# Refining a minibinder against a bacterial phosphoesterase

The target is a bacterial phosphoesterase, or possibly one domain of it.

Target sequence: MRIGVMSDTHGGLESWVEIINGVFFDVDLILHAGDIFYHGIRNPQPEGYDTLNLALSINNLKKPLVICKGNCDSEVDQVGVDIPIQSPYALCHFNGLNILLHHGHLLSDEEAVRLALHWNYGISISGHTHIAQLEQKENIVFLNPGSHSLPKGDGIPTVAIIETKGGKAMIDIIDYQQAKSLNHLVME

The starting binder is a helical miniprotein of 68 residues: MYTQEEIDRLAREVVEAAERYIRTGKGLDEALEKYRRQREAAREDGERLPIPRAFQASRLAIKAALKR

This is the structural model for those sequences.
């Protein structure tokens, strides 16, 4: 199983289309950690900002998509998007892999750890910071795919891929423009 | 099973089809289908990530299509 992970699109249709047809071409499903449509008052509009065509692209997507709600997302988005935008988080169960999907604006780091330990979730996916992160503490992997449209930190636009095979999960932070792994982790 | 030589040939075919689309505005579906076949062959050979040459060619064709 191959899972595409992305976050903080902020209406950036151009990079969305490049990713769906590029590095995510062969993924089985997509997880989105929120802040899908609006840039918000603290961010510029990303290249190719187009909320209407982004909503249409989401509704026409041939792959399963799970979305959790970010702090820039609006209640009215659900009128234009056929799949649920889940709040305050989404719980994902994919054949032996348990994923906590949240944006990171409603849960403190301590709360996210407590929930992951309590419910035996092996992966906590978050967004919000626009900074890619991949690390393991104890038995929990903390993954932030970064932003593919409004990257912060080193400025590299990123997504992530989780690939499960033979009882292992391989996780990569990907420079989506070069299709190159910037960070790699194997969890057993 | 694909040999490395066959995967490399498929990658050159992607480049040629993508360049044709960019030049003429015709044949985007052909370029994307050639990329699909190349990517499938590379995955069967164990490549977890796209091969740069074919990937960049396909990406440039997609960018050109977005501008049309």
């Amino acid at each position: 199983m191959r899972i595409g992970v992305m976050s903080d699109t902020h209406g950036g249709l151009e990079s969305w289309v490049e990713i769906i047809n590029g590095v995510f071409f062969d993924v089985d499903l997509i997880l989105h950690a929120g802040d899908i449509f609006y840039h918000g008052i603290r961010n510029p509009q990303p290249e190719g900002y187009d909320t209407l065509n982004l909503a249409l692209s989401i509704n026409n997507l041939k792959k399963p998509l799970v979305i959790c709600k970010g702090n820039c997302d609006s209640e009215v988005d659900q009128v234009g998007v056929d799949i649920p935008i889940q709040s305050p988080y989404a719980l994902c169960h994919f054949n032996g892999l348990n994923i906590l999907l949240h944006h990171g604006h409603l849960l403190s780091d301590e709360e996210a750890v407590r929930l992951a330990l309590h419910w035996n979730y092996g992966i906590s996916i978050s967004g919000h910071t626009h900074i890619a992160q991949l690390e393991q503490k104890e038995n929990i992997v903390f993954l932030n795919p970064g932003s593919h449209s409004l990257p912060k930190g080193d400025g590299i636009p990123t997504v992530a891929i989780i690939e499960t095979k033979g009882g292992k999960a391989m996780i990569d932070i990907i420079d989506y423009q070069q299709a190159k792994s910037l960070n790699h982790l194997v969890m057993e | 099973m694909y040999t490395q030589e066959e995967i490399d040939r498929l990658a050159r075919e992607v480049v040629e089809a993508a360049e044709r689309y960019i030049r003429t505005g015709k044949g985007l579906d052909e370029a994307l289908e050639k990329y699909r076949r190349q990517r499938e062959a590379a995955r069967e050979d164990g490549e977890r990530l796209p091969i740069p040459r074919a990937f960049q060619a396909s990406r440039l064709a997609i960018k050109a299509a977005l501008k049309r």

The site on the target includes a helix carrying Glu14, Val17, Glu18 and Asn21, followed by a loop with Gly22, Val23, Phe25 and Asp26. Nearby strands supply Arg2, Ile161, Glu163, Met170, Asp172, Ile174, Ala179 and Ser181, and another loop runs from Tyr176 to Gln178.

All structures and binding effects here are computed, not measured. Each trial makes one or more swaps in the binder and is compared with the best design so far.

## Trial 1: L49F/R53E

Binder Leu49, in the loop between helices 2 and 3, rests on target Ile174 and Ser181. Arg53, in helix 3, has no steady partner on the target.

The L49F/R53E variant will presumably bind far more weakly than the starting design, and is dropped. It has no reliable placement on the target. A new negative charge may suit this acidic site poorly, but the swaps cannot be separated here.

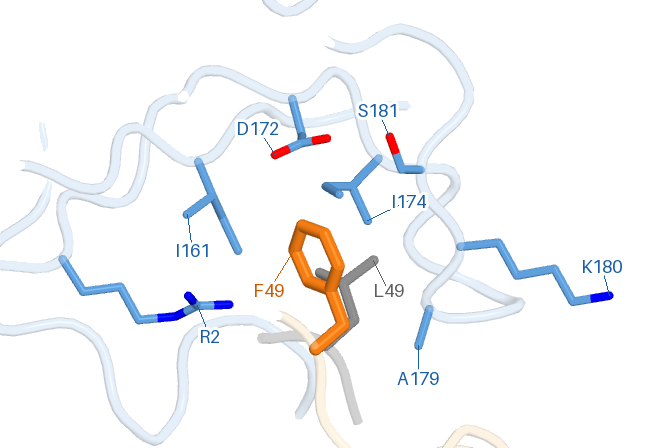
L49F near target Asp172, Ile174 and Ser181, with the old side chain gray, the new one orange and target residues blue. Throughout, dashed lines are the polar contacts of just the one model drawn; the text goes by what most predictions agree on, which may be fewer bonds.

## Trial 2: S58Y

Binder Ser58, in helix 3, makes no lasting contact with the target.

S58Y is predicted to leave the binder better able to bind, and is carried forward. Tyr58 forms a hydrogen bond to the backbone of target Asn21. Its long side chain probably spans a gap that serine cannot.

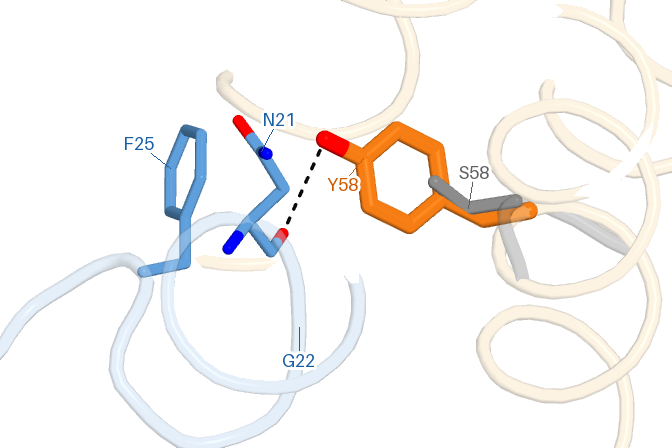
S58Y beside target Asn21, Gly22 and Phe25.

## Trial 3: A31L/L49F/R59L

Binder Ala31, in helix 2, has no regular target contact, while Leu49 lies on target Ile174 and Ser181. Arg59, in helix 3, forms a salt bridge with target Glu18 and leans on Gln177.

Modelling A31L/L49F/R59L suggests much poorer binding, so it is discarded. No dependable complex emerges, and the old contacts do not reveal which swap or combination is responsible.

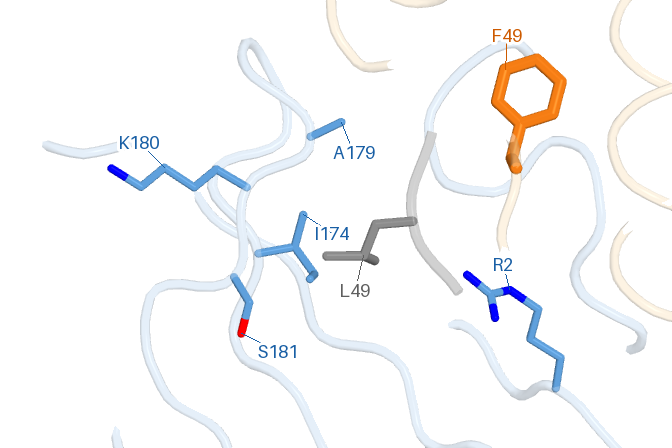
L49F laid onto the earlier design's pose, near target Ile174, Ala179 and Ser181.

## Trial 4: Y35P/L66V

Binder Tyr35, in helix 2, packs against target Phe25. Leu66, near the end of helix 3, covers target Glu14 and Val17.

For Y35P/L66V, the predicted verdict is strongly unfavorable, and neither swap stays. The binder's position becomes uncertain. Proline removes an aromatic contact and tends to break helices, while valine has less reach than leucine; either could contribute.

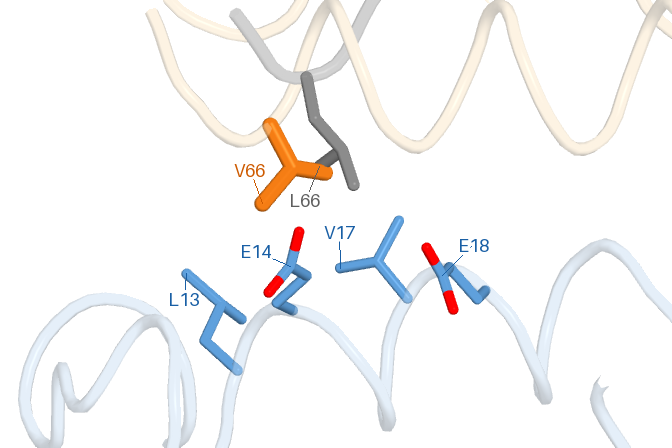
L66V near target Glu14, Val17 and Glu18.

## Trial 5: Q56G

Binder Gln56, in helix 3, hydrogen-bonds to the backbone of target Gln177.

The Q56G variant is expected to bind far more weakly than the best design so far, and is set aside. This swap alone leaves the binder without a convincing pose. Glycine has no side chain to make the bond and also loosens helices, and both effects may matter.

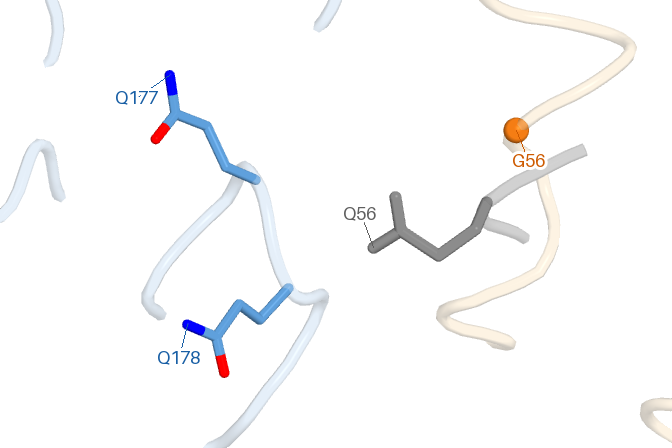
Q56G beside target Gln177 and Gln178.

## Trial 6: L32F/Q56G

Binder Leu32, in helix 2, does not steadily touch the target. Gln56 again starts with its hydrogen bond to the target's Gln177 backbone.

L32F/Q56G is predicted to leave the binder much less able to bind, and is dropped. The complex is again unresolved. Since Q56G alone has that effect, the trial says little about Phe32.

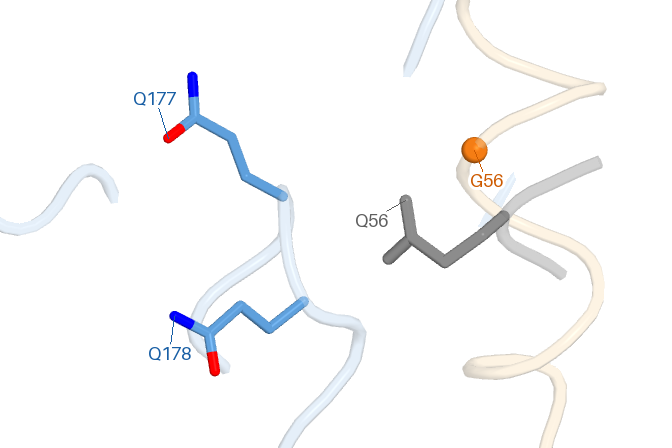
Q56G with target Gln177 and Gln178.

## Trial 7: R48H/I62T

The binder's loop residue Arg48 forms a salt bridge with target Asp172, lies against Met170 and bonds through its backbone to Arg2. Ile62, in helix 3, touches target Asn21.

Modelling R48H/I62T suggests far poorer binding, and the pair is rejected. No trustworthy arrangement appears. Histidine is shorter than arginine and mostly neutral, and threonine offers less nonpolar surface than isoleucine, so both contacts may suffer.

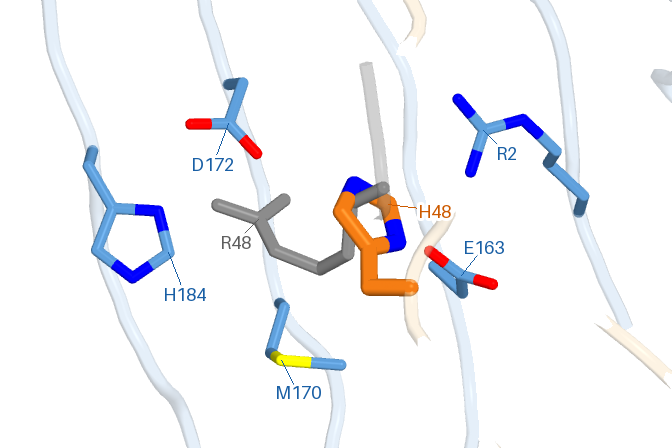
R48H laid onto the earlier design's pose, near target Arg2, Glu163, Met170 and Asp172.

## Trial 8: F55I/R59I

Binder Phe55, in helix 3, nestles among target Gly22, Val23, Gln178 and Ala179. One turn along, Arg59 meets target Glu18 and Gln177.

The computed verdict on F55I/R59I is strongly unfavorable, so neither is kept. The model cannot place the binder with confidence. Isoleucine may fill the space of a flat ring poorly, and two side chains that branch close to the backbone could strain the helix.

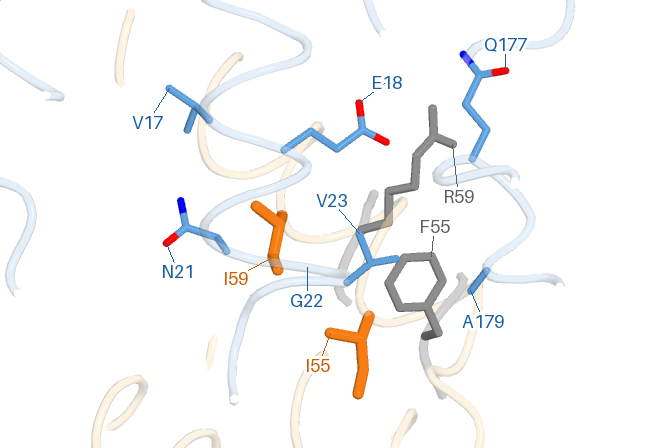
F55I/R59I near target Glu18, Gly22, Val23, Gln177 and Ala179.

## Trial 9: R53E/Y58S

Binder Arg53 has no steady target partner, and Tyr58 bonds to the backbone of target Asn21.

The R53E/Y58S variant will presumably bind far more weakly, and is discarded. It finds no settled pose. Because Y58S restores the original serine, this is simply the starting design plus R53E, which casts suspicion on Glu53 here and in trial 1. Direct contacts do not explain it, though longer-range repulsion from the acidic site might.

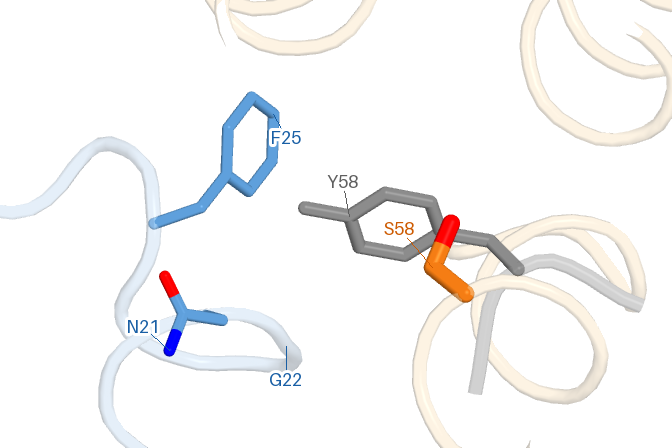
Y58S beside target Asn21, Gly22 and Phe25.

## Trial 10: L32F/L49F/I51S

Binder Leu32 and the loop residue Ile51 have no lasting target contacts. Leu49 sits on target Ile174 and Ser181.

L32F/L49F/I51S is predicted to leave the binder better able to bind, and all three swaps are carried forward. Phe49 packs on target Asp172 and Ile174, Phe32 grazes Asn21, and Ser51 has no steady partner. Binder Arg48 gains a salt bridge to target Glu163, although it also sits close to the like-charged Arg2, and binder Ile62 reaches target Glu18.

The loop may be seated better, but no single swap can take the credit. Phe49 also appears in trials 1 and 3, so its value evidently depends on what accompanies it.

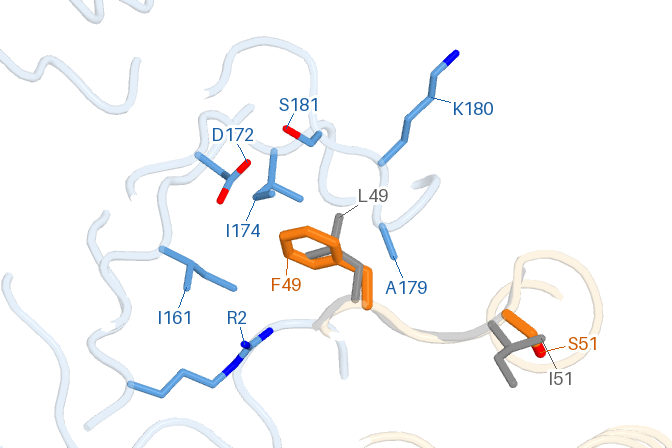
L49F and I51S near target Asp172, Ile174, Ala179 and Ser181.

## Trial 11: A31L

Binder Ala31, in helix 2, has no consistent contact with the target.

Modelling A31L suggests essentially unchanged binding, and alanine stays. Leu31 does not engage the target either, which probably explains the indifference. Binder Tyr58 picks up packing against target Asn21, without a clear benefit.

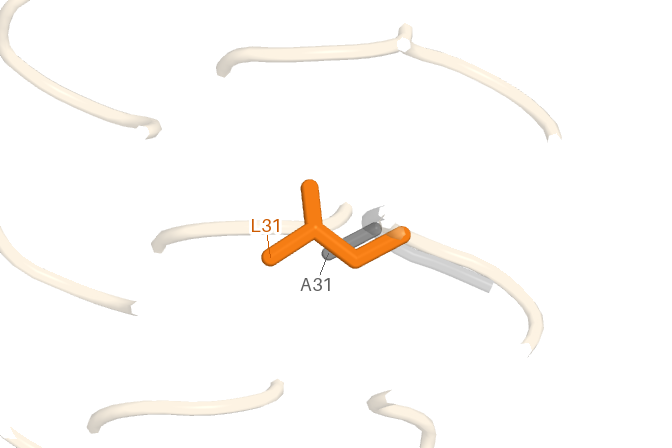
A31L, with no target residue close enough to be drawn.

## Trial 12: R39M/R59A/K63E

Binder Arg39, in helix 2, pairs with target Asp26 while lying near the positive Arg2. Arg59 contacts target Glu18 and Gln177, and Lys63, in helix 3, just brushes target Glu14 and Glu18.

For R39M/R59A/K63E, the predicted verdict is strongly unfavorable, and the set is dropped. No credible complex forms in the model. Removing three positive charges and adding a negative one plausibly makes a poor match for the target's acidic residues.

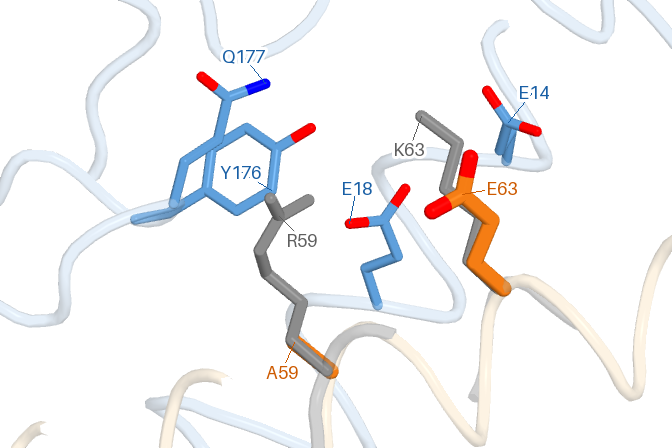
K63E and R59A laid onto the earlier design's pose, near target Glu14, Glu18 and Gln177.

## Trial 13: R12A/R59L

Binder Arg12, in helix 1, has no regular target contact. Arg59 still bridges to target Glu18 and rests on Gln177.

The R12A/R59L variant is expected to bind more strongly, and becomes the best design so far. Ala12 has no target partner, Leu59 packs on target Glu18 and Gln177, and binder Leu66 now also touches Glu18.

The salt bridge at position 59 thus appears dispensable, perhaps because leucine covers the nonpolar stems of those side chains. R12A may contribute too, and R59L is also part of the much weaker prediction in trial 3, so context matters.

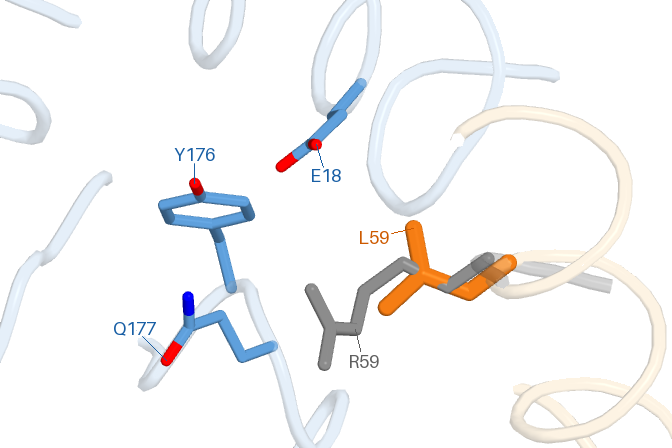
R59L beside target Glu18, Tyr176 and Gln177.

## Trial 14: Q38Y/D45N

Binder Gln38 and Asp45 both belong to helix 2, and neither steadily touches the target.

Q38Y/D45N is predicted to leave the binder far better able to bind, and both swaps are kept. Neither new residue engages the target. Binder Arg43 gains packing on target Arg2 and binder Phe55 on target Gln177, while Phe49 gives up a contact with target Ser181.

These shifts hardly explain so large a gain. Tyr38 might steady the binder's fold, or losing Asp45's charge might ease the approach to an acidic surface.

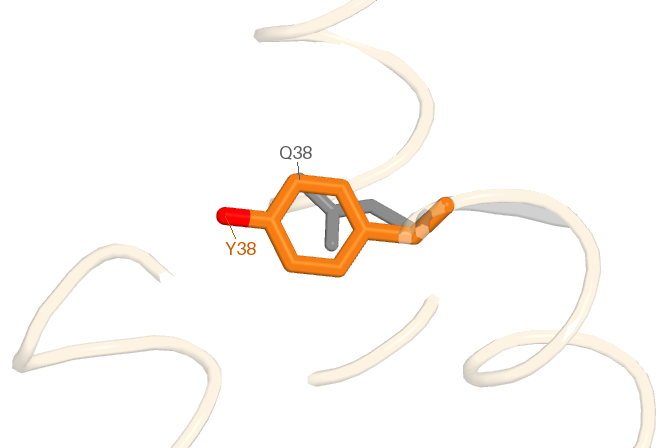
Q38Y, with no target residue near enough to be shown.

## Trial 15: L66M

Binder Leu66 now lies against target Val17 and Glu18.

Modelling L66M suggests far poorer binding, so leucine stays. Although the swap is chemically mild, the binder no longer has a well-defined pose. Leucine's compact, branched shape may fit here better than flexible methionine, but the contacts do not account for the size of the effect.

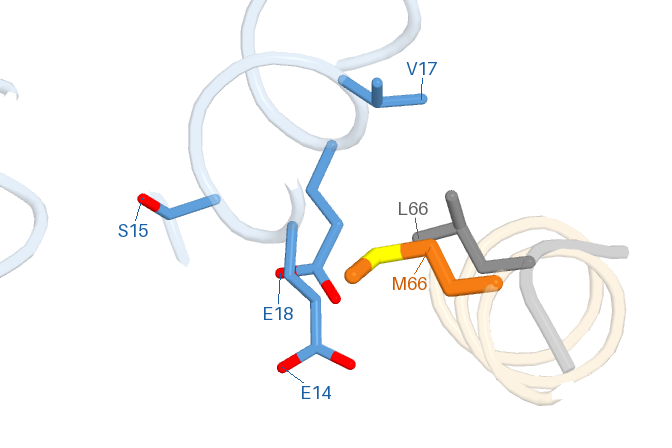
L66M laid onto the earlier design's pose, near target Glu14, Val17 and Glu18.

## Trial 16: R48M/K63E

Binder Arg48 bridges to target Glu163 and Asp172, rests on Met170 and makes a backbone hydrogen bond to the like-charged Arg2. Binder Lys63 now packs on target Glu18 and forms a salt bridge with it.

The computed verdict on R48M/K63E is strongly unfavorable, and both are rejected. Met48 touches only target Ile161, while Glu63 puts a negative charge against Glu18. Binder Arg43 also loses its salt bridges to target Asp26 and Glu163.

Helix 2 adjusts, with Phe32 leaving target Asn21 for Phe25, Arg39 touching Phe25 and Tyr35 bonding to the target's Gly22 backbone. These additions apparently cannot replace the lost charge pairing.

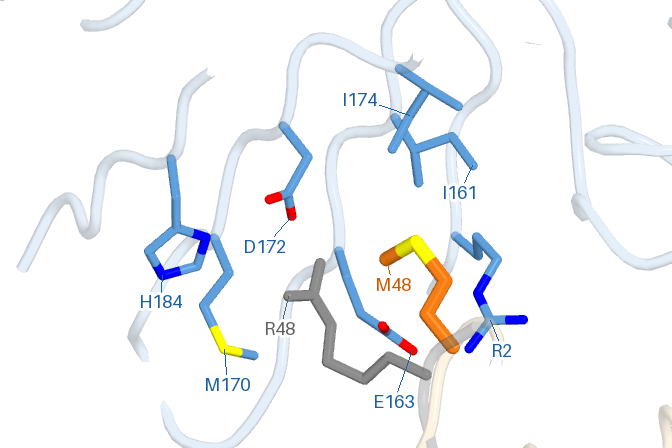
R48M near target Arg2, Ile161, Glu163 and Asp172.

## Trial 17: R39A/F55Y

Binder Arg39 pairs with target Asp26, close to Arg2. Phe55 fits among target Gly22, Val23, Gln177, Gln178 and Ala179.

The R39A/F55Y variant will presumably bind far more weakly, and is not kept. Ala39 touches target Phe25 but cannot form a salt bridge. Tyr55 keeps the ring's contacts and adds packing and a hydrogen bond to the backbone of target Tyr176. Binder Phe49 regains target Ser181, while Leu66 loses Glu18.

The missing salt bridge may outweigh the new contacts, or the hydroxyl may be awkward to bury. An extra hydrogen bond does not guarantee a better prediction.

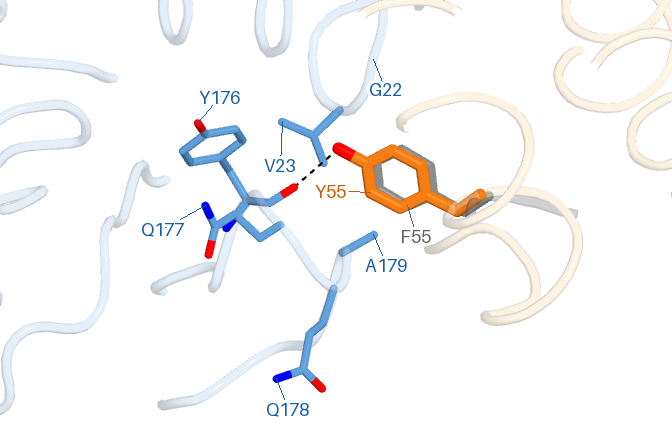
F55Y among target Gly22, Val23, Tyr176, Gln177, Gln178 and Ala179.

## The resulting design

The best design overall comes from trial 14 and carries R12A/L32F/Q38Y/D45N/L49F/I51S/S58Y/R59L. It is predicted to bind far better than the starting design, with a confidently modelled interface.

Final sequence: MYTQEEIDRLAAEVVEAAERYIRTGKGLDEAFEKYRRYREAARENGERFPSPRAFQAYLLAIKAALKR

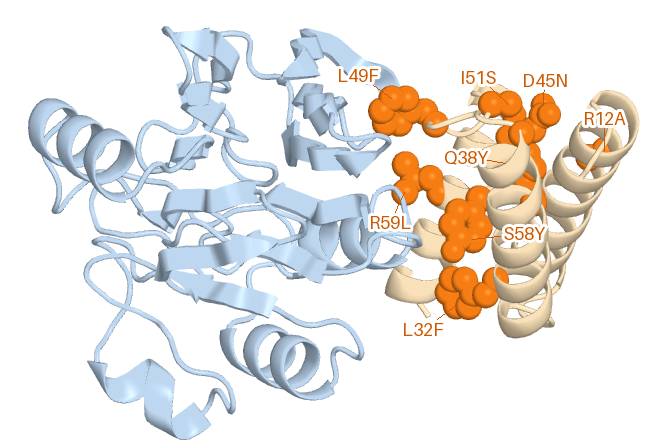
The final complex, with the target pale blue, the binder pale orange and side chains that differ from the start as orange spheres.

## What this target wants from a binder

The predictions favor positive side chains facing the target's acids: binder Arg39 and Arg43 at Asp26, Arg43 and Arg48 at Glu163, Arg48 at Asp172, and Lys63 at Glu18. Support for these comes from modelled contacts and combined swaps.

They also favor shape-matched packing. Binder Phe55 sits between the target's two loops, Phe49 lies on Ile174, Pro50 on Ala179, and Tyr35 and Arg36 on Phe25. Binder Leu59, Ile62 and Leu66 line the target helix. Single swaps support Leu66 and two side chains that hydrogen-bond to the target backbone, Gln56 at Gln177 and Tyr58 at Asn21.

The predictions argue against glycine at binder position 56, methionine at 66 and probably glutamate at 53. Glutamate at 63, proline at 35 and replacements for Arg39, Arg48 or Phe55 fare poorly too, though only in combinations. Positions outside the interface still deserve attention, since the largest predicted gain comes from Tyr38 and Asn45 together, neither of which steadily touches the target.